The target was the BAH domain of the Drosophila melanogaster histone-lysine N-methyltransferase ash1.

Target sequence: KVLPTKKHTYETIGAIDYQECDIFRVEHLWKNELGKRFIFGHHFLRPHETFHEPSRRFYPNEVVRVSLYEVVPIELVIGRCWVLDRTTFCKGRPMECNDEDHCYICELRVDKTARFFSKAK

Starting antibody Fv, numbered sequentially along each chain (HC, heavy; LC, light): VH: EVQLVESGGGLVKPGGSLRLSCAASGFIVLSRHMHWVRQTPEKRLEWVATINPYLSKTYFPDSVKGRFTISRDNAKNSLYLQMNSLRAEDTAVYYCARDSNSTSGLTGYKMTVWGQGTTVTVSS VL: DIVMTQTPLSLSVTPGQPASISCKSSQRVQDSDGDSLLNWYLQKPGQSPQLLIYYASMRYSGVPDRFSGSGSGTDFTLKISRVEAEDVGVYYCMQSLQLPLTFGGGTKVEIK

Backbone model:
Amino acid sequence: KVLPTKKHTYETIGAIDYQECDIFRVEHLWKNELGKRFIFGHHFLRPHETFHEPSRRFYPNEVVRVSLYEVVPIELVIGRCWVLDRTTFCKGRPMECNDEDHCYICELRVDKTARFFSKAK
Amino acid sequence: EVQLVESGGGLVKPGGSLRLSCAASGFIVLSRHMHWVRQTPEKRLEWVATINPYLSKTYFPDSVKGRFTISRDNAKNSLYLQMNSLRAEDTAVYYCARDSNSTSGLTGYKMTVWGQGTTVTVSS
Amino acid sequence: DIVMTQTPLSLSVTPGQPASISCKSSQRVQDSDGDSLLNWYLQKPGQSPQLLIYYASMRYSGVPDRFSGSGSGTDFTLKISRVEAEDVGVYYCMQSLQLPLTFGGGTKVEIK
């Protein structure tokens, strides 16, 4: 559970390339007893990582929200990204991002097995 | 572009050791499940090792368990396969492969990026 | 260990004609949610394997729609609706349900 005053961020991890990076919602920073730093939060999945119906179509930059939580070494964080619903994306703000910014559309969530889709909230 | 390049193959006598390297570019190797798969002279594919993202837990089939070790060097963004006590049946082309799965919780492996392979020959 | 058996071992196909490859497993390749964790790879001459189909029936990105996968449980099929010259190579099925990961013995597809 996120604390009422806590803010979350969306980060790319693992790669710089728009198509190869993994998208992650950071909820907390975490530090172990040795002082090593980690992020804690949940993944977004690319459509090919889910068990979607073969006929289902996705936007090219679409990701799917999933409550698969992970503790990730902070060294894997590449940079900030934006994860927007379709309405916000189509209005063009924060589409003011330059070419170096990563913007993704998230309309759907999927259960922890990546099989049952519903609208993201 | 995502690329994997294996090296370190060669001719070695039974009982010898060899370390294979896999240099990764276009992604951070710690962020994905990584595998070694070998192809025998008979063209059979055999899984050899897996290392998980983040916590780096490792897995091996019984045929190589105790003889092979898989590891990563995050500074060089490289994957390694240390092979000890080599046998004639270890002769193969060894591929490193990146899995599409970046999560520790989702099941099912998909080896979506493969290197070109490096040849290991074990003979007298 | 789950043994994967492919038939036929080789297949000669006239260009433009269909091809069908069978993969049978020694035990069910199906997780607790009912999904089949069965992949198909193609190794073209002189190349590394490449993923074609995952989860029995899902085409990987960039794979032409003439390739289709089907089956569940222990019996799986890869079909090519119209074989082209670029489809030549060795096709392998692989189960990813449990360790050790195991591949079928391969099916060589040639143009006649």
């Amino acid at each position: 559970k996120v604390l009422p005053t806590k803010k979350h961020t969306y980060e790319t991890i693992g790669a710089i390339d728009y198509q190869e990076c993994d998208i992650f919602r950071v909820e907390h920073l975490w530090k172990n007893e040795l002082g090593k730093r980690f992020i804690f939060g949940h993944h977004f999945l690319r459509p090919h990582e889910t068990f979607h119906e073969p006929s289902r179509r996705f936007y090219p930059n679409e990701v799917v929200r999933v409550s698969l939580y992970e503790v990730v070494p902070i060294e894997l964080v590449i940079g900030r990204c934006w994860v927007l619903d379709r309405t916000t994306f189509c209005k063009g703000r924060p589409m003011e991002c330059n070419d170096e910014d990563h913007c993704y559309i998230c309309e759907l969530r999927v259960d922890k097995t990546a099989r049952f889709f519903s609208k993201a909230k | 572009e995502v690329q994997l390049v294996e090296s370190g193959g060669g001719l070695v006598k039974p009982g010898g050791s060899l370390r294979l390297s896999c240099a990764a570019s276009g992604f951070i190797v710690l962020s994905r499940h990584m595998h070694w798969v070998r192809q025998t002279p008979e063209k059979r594919l055999e899984w050899v090792a897996t290392i998980n993202p983040y916590l780096s837990k490792t897995y091996f089939p019984d045929s190589v368990k105790g003889r092979f070790t898989i590891s990563r060097d995050n500074a060089k963004n490289s994957l390694y396969l240390q092979m000890n006590s080599l046998r004639a049946e270890d002769t193969a082309v060894y591929y490193c492969a990146r899995d599409s799965n970046s999560t520790s919780g989702l099941t099912g492996y998909k080896m979506t990026v493969w290197g070109q392979g490096t040849t290991v020959t074990v003979s007298s | 260990d789950i043994v994967m058996t492919q038939t036929p071992l080789s297949l000669s196909v006239t260009p433009g004609q269909p091809a069908s490859i069978s993969c049978k497993s020694s035990q069910r390749v199906q997780d607790s949610d009912g999904d089949s964790l069965l992949n198909w790879y193609l190794q073209k001459p002189g190349q590394s394997p490449q993923l074609l189909i995952y989860y029995a029936s899902m085409r990987y990105s960039g794979v032409p729609d003439r390739f289709s996968g089907s089956g569940s449980g222990t019996d799986f099929t890869l079909k090519i609706s119209r074989v082209e010259a670029e489809d030549v190579g060795v096709y392998y099925c692989m189960q990813s349900l449990q360790l050790p990961l195991t591949f079928g013995g391969g099916t060589k597809v040639e143009i006649k």

All structures and outcomes here were predicted by computation, and none was checked in an experiment.

## Trial 1: HC G105M

HC G105M, in CDR-H3, scored slightly above the starting design and became the current lead. The glycine had only grazed target L68, whereas methionine packed against both L68 and Y69. A flexible, nonpolar side chain probably suited this spot because it could cover hydrophobic surface that glycine left open. Elsewhere, HC K110 lost its hydrogen bond to the backbone of target H48, which may have offset part of the gain.

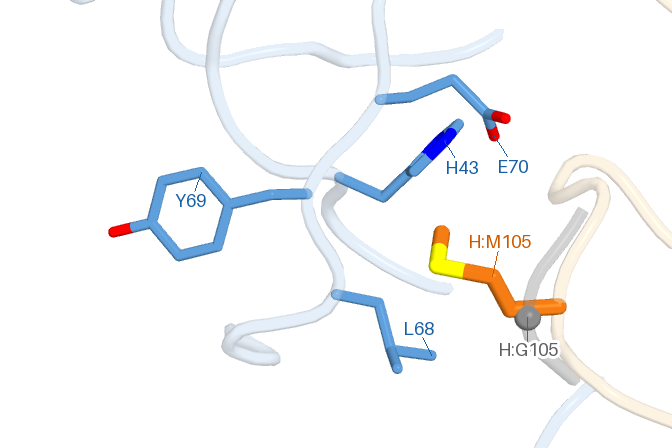
HC G105M with target H43, L68, Y69 and E70, showing the old side chain in gray, the new one in orange and target residues in blue. These views use one predicted model apiece and draw its polar contacts as dashes; the text follows the consensus of the predictions, so the two can differ.

## Trial 2: HC Y54H

HC Y54H, in CDR-H2, ranked about level with the current lead and was not kept. Tyrosine had rested against target E70, V72 and L76, and histidine retained only V72. In CDR-H3, HC S102 lost its hydrogen bonds to target E49 and exchanged packing on D22 for a hydrogen bond, while HC S100 picked up a bond to E49. A smaller aromatic ring seemed adequate, perhaps helped by these rearranged polar contacts.

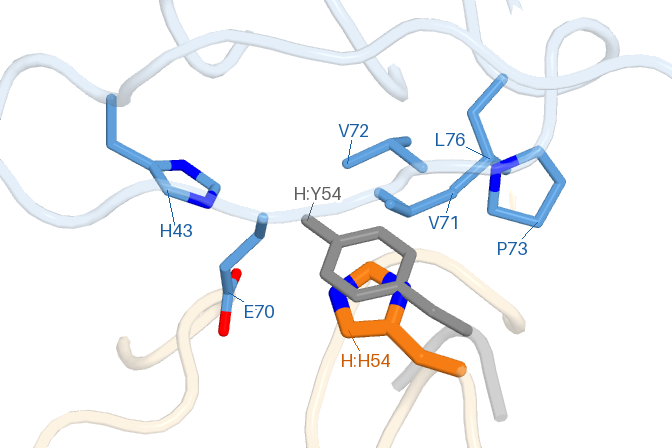
HC Y54H near target E70, V72, P73 and L76.

## Trial 3: HC G108Y

HC G108Y was predicted to impair binding, so the current lead stood. Neither glycine nor tyrosine made a lasting target contact at this CDR-H3 position. Around it, LC Y54 gained hydrogen bonds to the backbone of target H48 and T50, but LC D31 lost its salt bridge to target R115, HC L106 left target L45, and HC S102 lost its backbone hydrogen bond to target E49. HC E1 also came near the like charge of target E20. The ring may have disturbed the interface without finding a partner of its own.

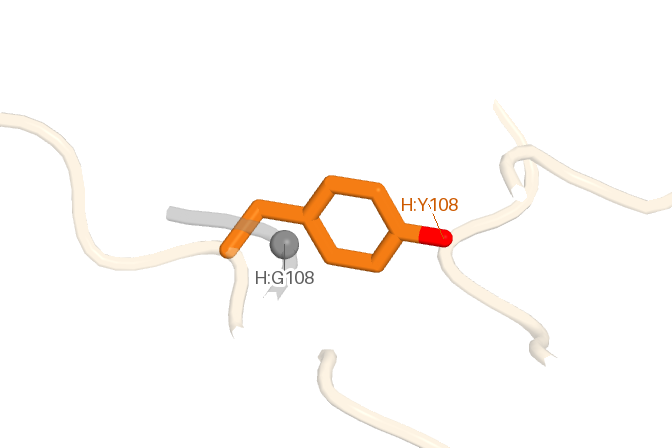
HC G108Y, with no target residue near enough to be drawn.

## Trial 4: HC T103L

With HC T103L in CDR-H3, the design scored far below the current lead, and threonine stayed. Leucine kept the packing against target H43 and added L68. Next door, however, HC S102 lost its packing on target D22 and its hydrogen bonds to E49, which HC N101 engaged instead. Leucine lacks both the hydroxyl and the beta branch of threonine, so it may have changed the loop's preferred shape. The added hydrophobic contact did not make up for the cost.

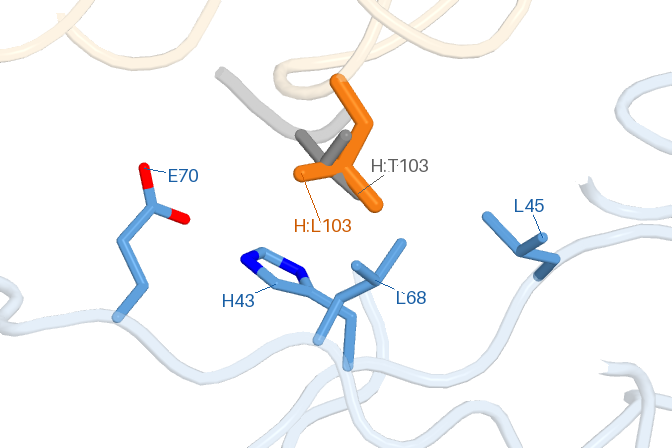
HC T103L among target H43, L45, L68 and E70.

## Trial 5: HC L30G

HC L30G, in CDR-H1, ranked higher and was carried forward with HC G105M. Leucine had packed against target L76, which glycine hardly reached. Meanwhile, HC Y54 gained packing on target H43, and LC M58 lost its contact with target H52. Removing the side chain may have let the neighbouring loops settle more comfortably, or glycine may have allowed a more favourable backbone shape. The contacts alone did not establish the cause.

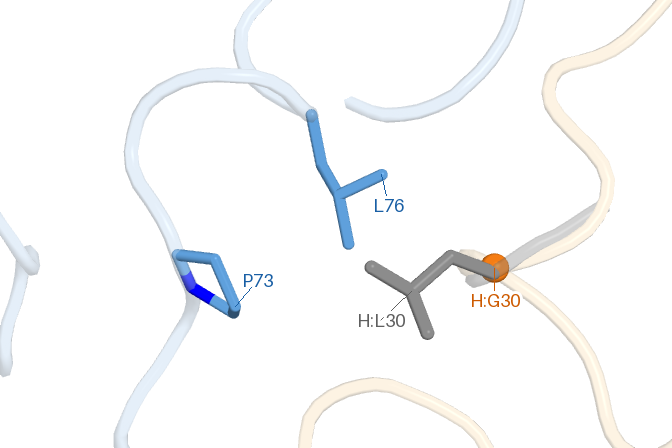
HC L30G beside target P73 and L76.

## Trial 6: LC D35L

LC D35L left the ranking essentially unchanged, and the current lead kept its aspartate. Both side chains at this CDR-L1 position lay against target F51, but leucine could not form the salt bridge to R115. Among other shifts, HC T103 gained packing on target L68, while HC M105 lost target Y69 and HC L106 lost target L45 and L68. This particular salt bridge appeared dispensable, possibly because LC D31 and LC D33 still offered negative charge to the same arginine.

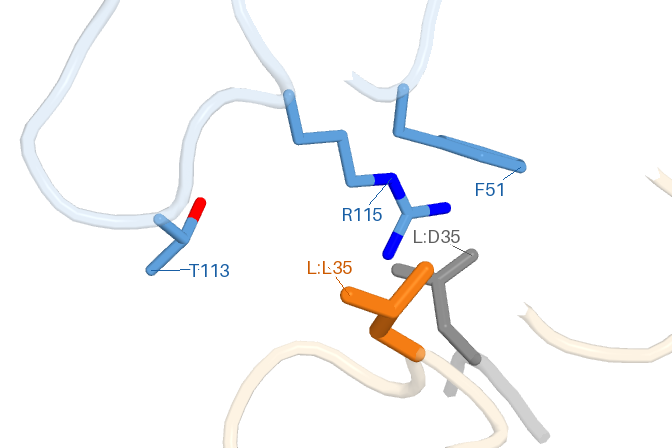
LC D35L with target F51, T113 and R115.

## Trial 7: HC N101G

The CDR-H3 mutation HC N101G ranked lower and was dropped. Asparagine and glycine each only brushed target E49, so the direct contact explained little. HC S102 lost its packing on target D22 and its hydrogen bonds to E49, while HC T103 and HC T107 made new contacts with that glutamate. The asparagine may have helped organize the loop, a job for which the much more flexible glycine would be poorly suited.

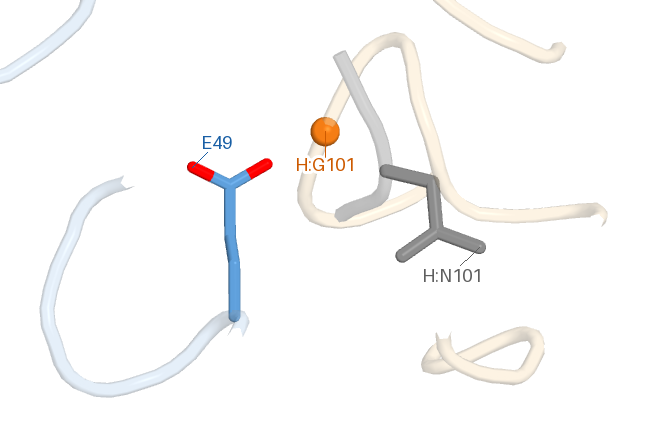
HC N101G next to target E49.

## Trial 8: HC G108Y

Tried again, now in a design carrying HC L30G, HC G108Y scored slightly above the current lead and was kept. Where glycine had made no stable contact, tyrosine packed against target F51, and HC K110 regained its hydrogen bond to the backbone of target H48. Pairing the aromatic rings plausibly supplied the small benefit. Only HC L30G distinguished this background from that of trial 3, suggesting that a change in CDR-H1 influenced whether a CDR-H3 side chain could find a partner.

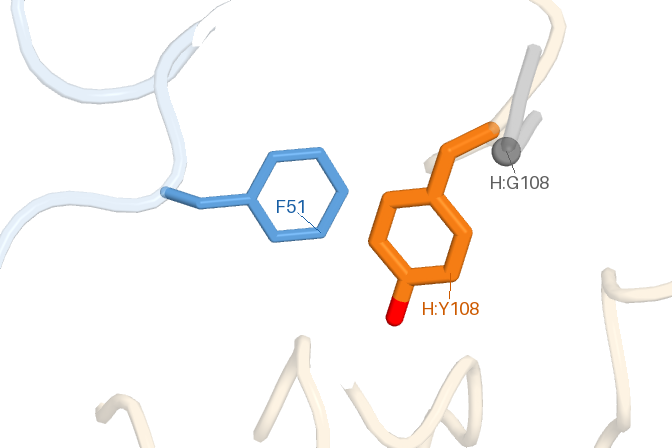
HC G108Y next to target F51.

## Trial 9: HC N52S

HC N52S, in CDR-H2, scored below the current lead and was set aside. Neither residue held a consistent contact with the target. Farther away, HC S102 lost its hydrogen bonds to target E49 and switched from packing against D22 to bonding with it, while HC T103 gained target L68 and LC M58 gained target F51. An indirect role in supporting the loops was possible, but these shifts gave no clear explanation.

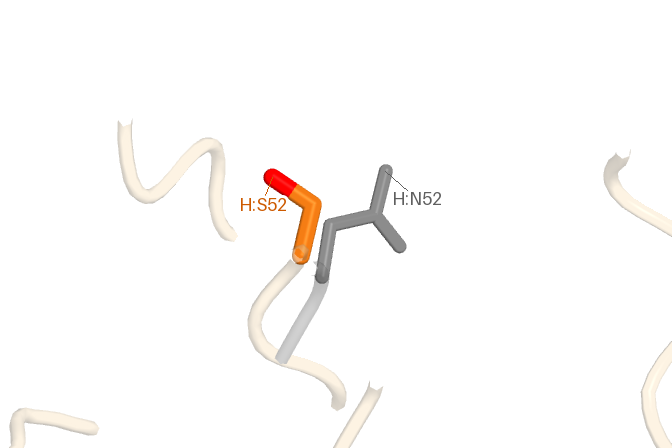
HC N52S, with no target residue close enough to appear.

## Trial 10: HC Y54N

HC Y54N was predicted to impair binding severely and was not adopted. In the current lead, this tyrosine spread across target H43, E70, V72, P73 and L76. Asparagine hydrogen-bonded to E70 but packed only against V72 and P73. HC S104 also lost its backbone hydrogen bond to target E70, and HC Y108 came away from target F51. Given that histidine had been tolerated in an earlier background, the small amide probably lacked the broad ring face this patch favoured.

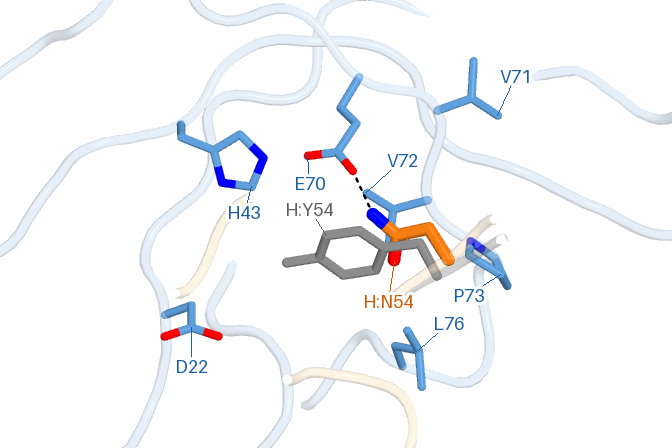
HC Y54N with target H43, E70, V72, P73 and L76.

## Trial 11: HC I28N

HC I28N, in CDR-H1, ranked lower, leaving the current lead in place. Asparagine preserved the backbone-to-backbone hydrogen bond with target G14 and the packing on G14 and L76, and HC Y108 even gained a hydrogen bond to target R115. No lost contact accounted for the result. One likely cost was placing a polar amide against a nonpolar surface, where it would shed water without getting good hydrogen bonds in return.

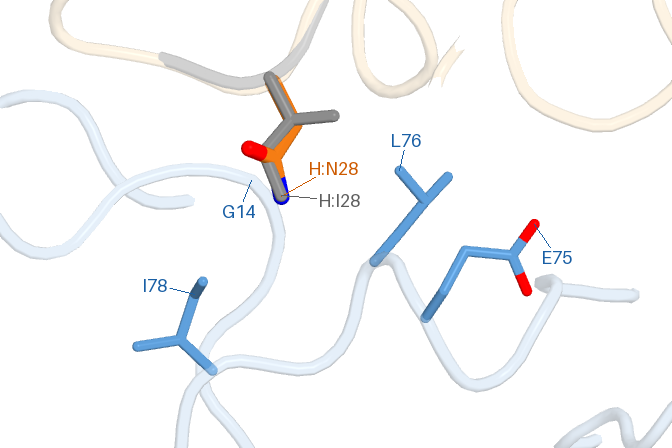
HC I28N near target G14, E75, L76 and I78.

## Trial 12: HC T103I

HC T103I scored on a par with the current lead and was not carried forward. Like leucine in trial 4, isoleucine packed against target L68 as well as H43, and HC S102 again lost its hydrogen bonds to target E49. That loss alone therefore could not explain leucine's large penalty. This time HC S102 bonded to target D22, and HC L55 gained packing on target F38 and V71. The beta branch shared by threonine and isoleucine may have mattered more than the hydroxyl, although the two trials used different backgrounds.

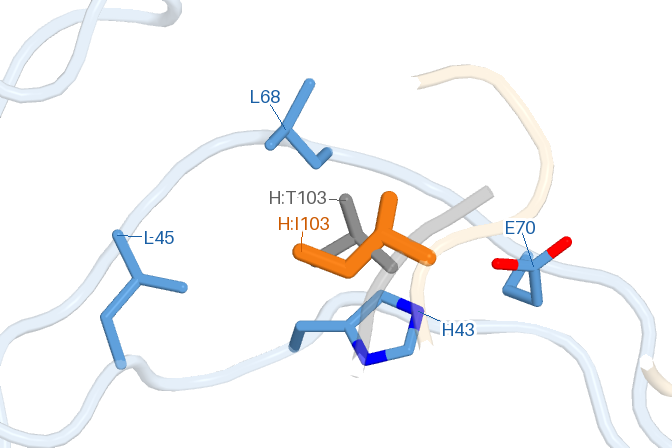
HC T103I among target H43, L45, L68 and E70.

## Trial 13: HC I28V

HC I28V scored below the current lead, so isoleucine remained. Valine made the same backbone hydrogen bond to target G14 and still lay against G14 and L76. The losses were remote: LC D33 gave up its packing and salt bridge with target R115, and LC L37 left target F51. Taken with HC I28N, this suggested that both the size and the nonpolar character of isoleucine helped seat the antibody.

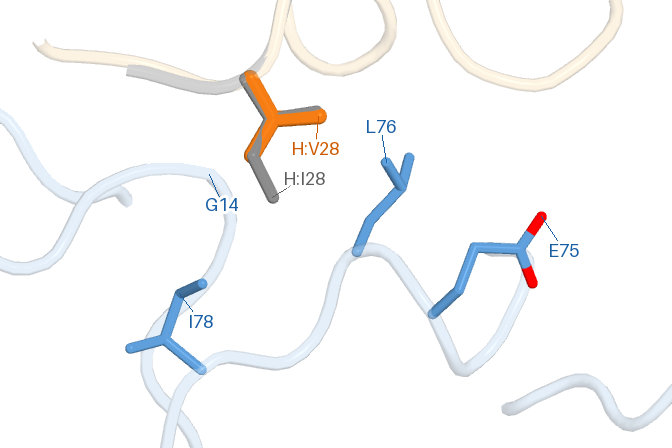
HC I28V near target G14, E75, L76 and I78.

## Trial 14: HC M105L

HC M105L was predicted to impair binding and was discarded. Methionine had spanned target L68 and Y69, whereas leucine reached only L68. HC T103 gained a hydrogen bond to target E70, but HC Y108 and LC L37 both lost target F51, and HC K110 lost its bond to the backbone of target H48. Hydrophobicity alone was apparently insufficient. The longer, unbranched methionine probably offered a reach toward target Y69 that neither glycine nor leucine had.

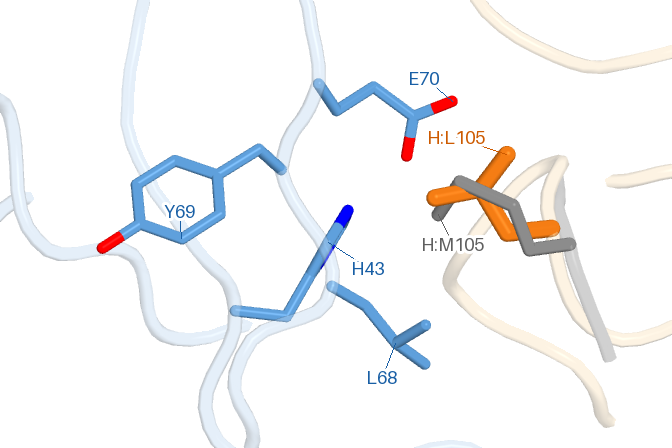
HC M105L with target H43, L68, Y69 and E70.

## Trial 15: HC Y54R

HC Y54R ranked far lower than the current lead and was not kept. Arginine formed a salt bridge with target E70 but surrendered all of the tyrosine's packing on H43, E70, V72, P73 and L76. HC Y108 also lost target F51, and new contacts elsewhere, such as HC F27 against target A15, did not compensate. As with asparagine, a polar link to the glutamate seemed a poor substitute for an aromatic ring on this partly hydrophobic patch.

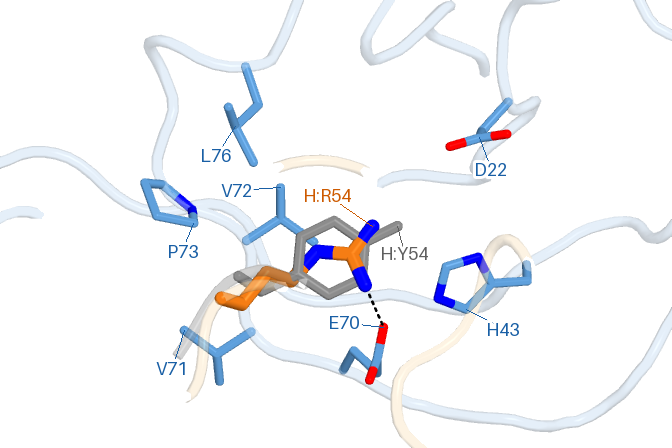
HC Y54R with target H43, E70, V72, P73 and L76.

## Trial 16: HC S31L

HC S31L, in CDR-H1, scored far below the current lead and was rejected. Serine had sat in light contact with target I13, G14, D22 and L76. With leucine, the complex could not be modelled reliably, so there were no new contacts to interpret. The larger side chain may have crowded a tight space, but that remained a guess.

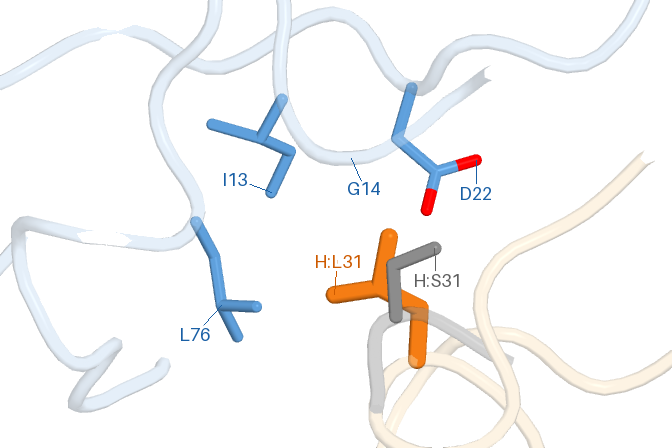
HC S31L among target I13, G14, D22 and L76.

## The resulting design

The best design carried HC L30G/G105M/G108Y. It ranked far higher than the start, and its interface was predicted with moderate confidence.

Final sequence: VH: EVQLVESGGGLVKPGGSLRLSCAASGFIVGSRHMHWVRQTPEKRLEWVATINPYLSKTYFPDSVKGRFTISRDNAKNSLYLQMNSLRAEDTAVYYCARDSNSTSMLTYYKMTVWGQGTTVTVSS VL: DIVMTQTPLSLSVTPGQPASISCKSSQRVQDSDGDSLLNWYLQKPGQSPQLLIYYASMRYSGVPDRFSGSGSGTDFTLKISRVEAEDVGVYYCMQSLQLPLTFGGGTKVEIK

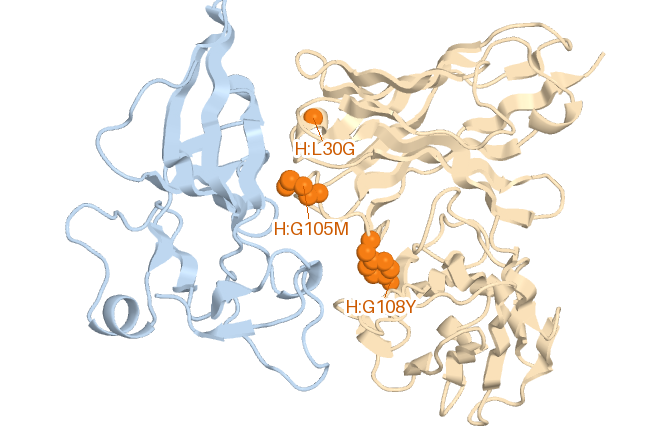
The whole final complex, with the target in pale blue, the binder in pale orange and side chains that differ from the start as orange spheres.

The predictions favoured nonpolar side chains of particular shapes. HC 54 suited an aromatic ring on the patch around target V72, with tyrosine and histidine performing similarly. HC 28 preferred isoleucine against target G14 and L76, HC 105 methionine across target L68 and Y69, and HC 103 a beta-branched residue beside target H43. Glycine outranked leucine at HC 30, and only alongside that glycine did tyrosine at HC 108 reach target F51 and help slightly.

Polar contacts completed the modelled interface. HC R32 and HC R98 paired with target D22 and E20, respectively, while HC S102 and HC S104 hydrogen-bonded to target E49 and E70. LC D31, LC D33 and LC D35 gathered around target R115. Of these binder residues, only LC D35 was mutated, with little effect, so the importance of the others was not established.

The predictions argued against trading the HC 54 ring for asparagine or arginine, placing leucine at HC 31, HC 103 or HC 105, and making HC 28 smaller or polar. They also favoured keeping the asparagines at HC 52 and HC 101, even though these made little or no contact with the target.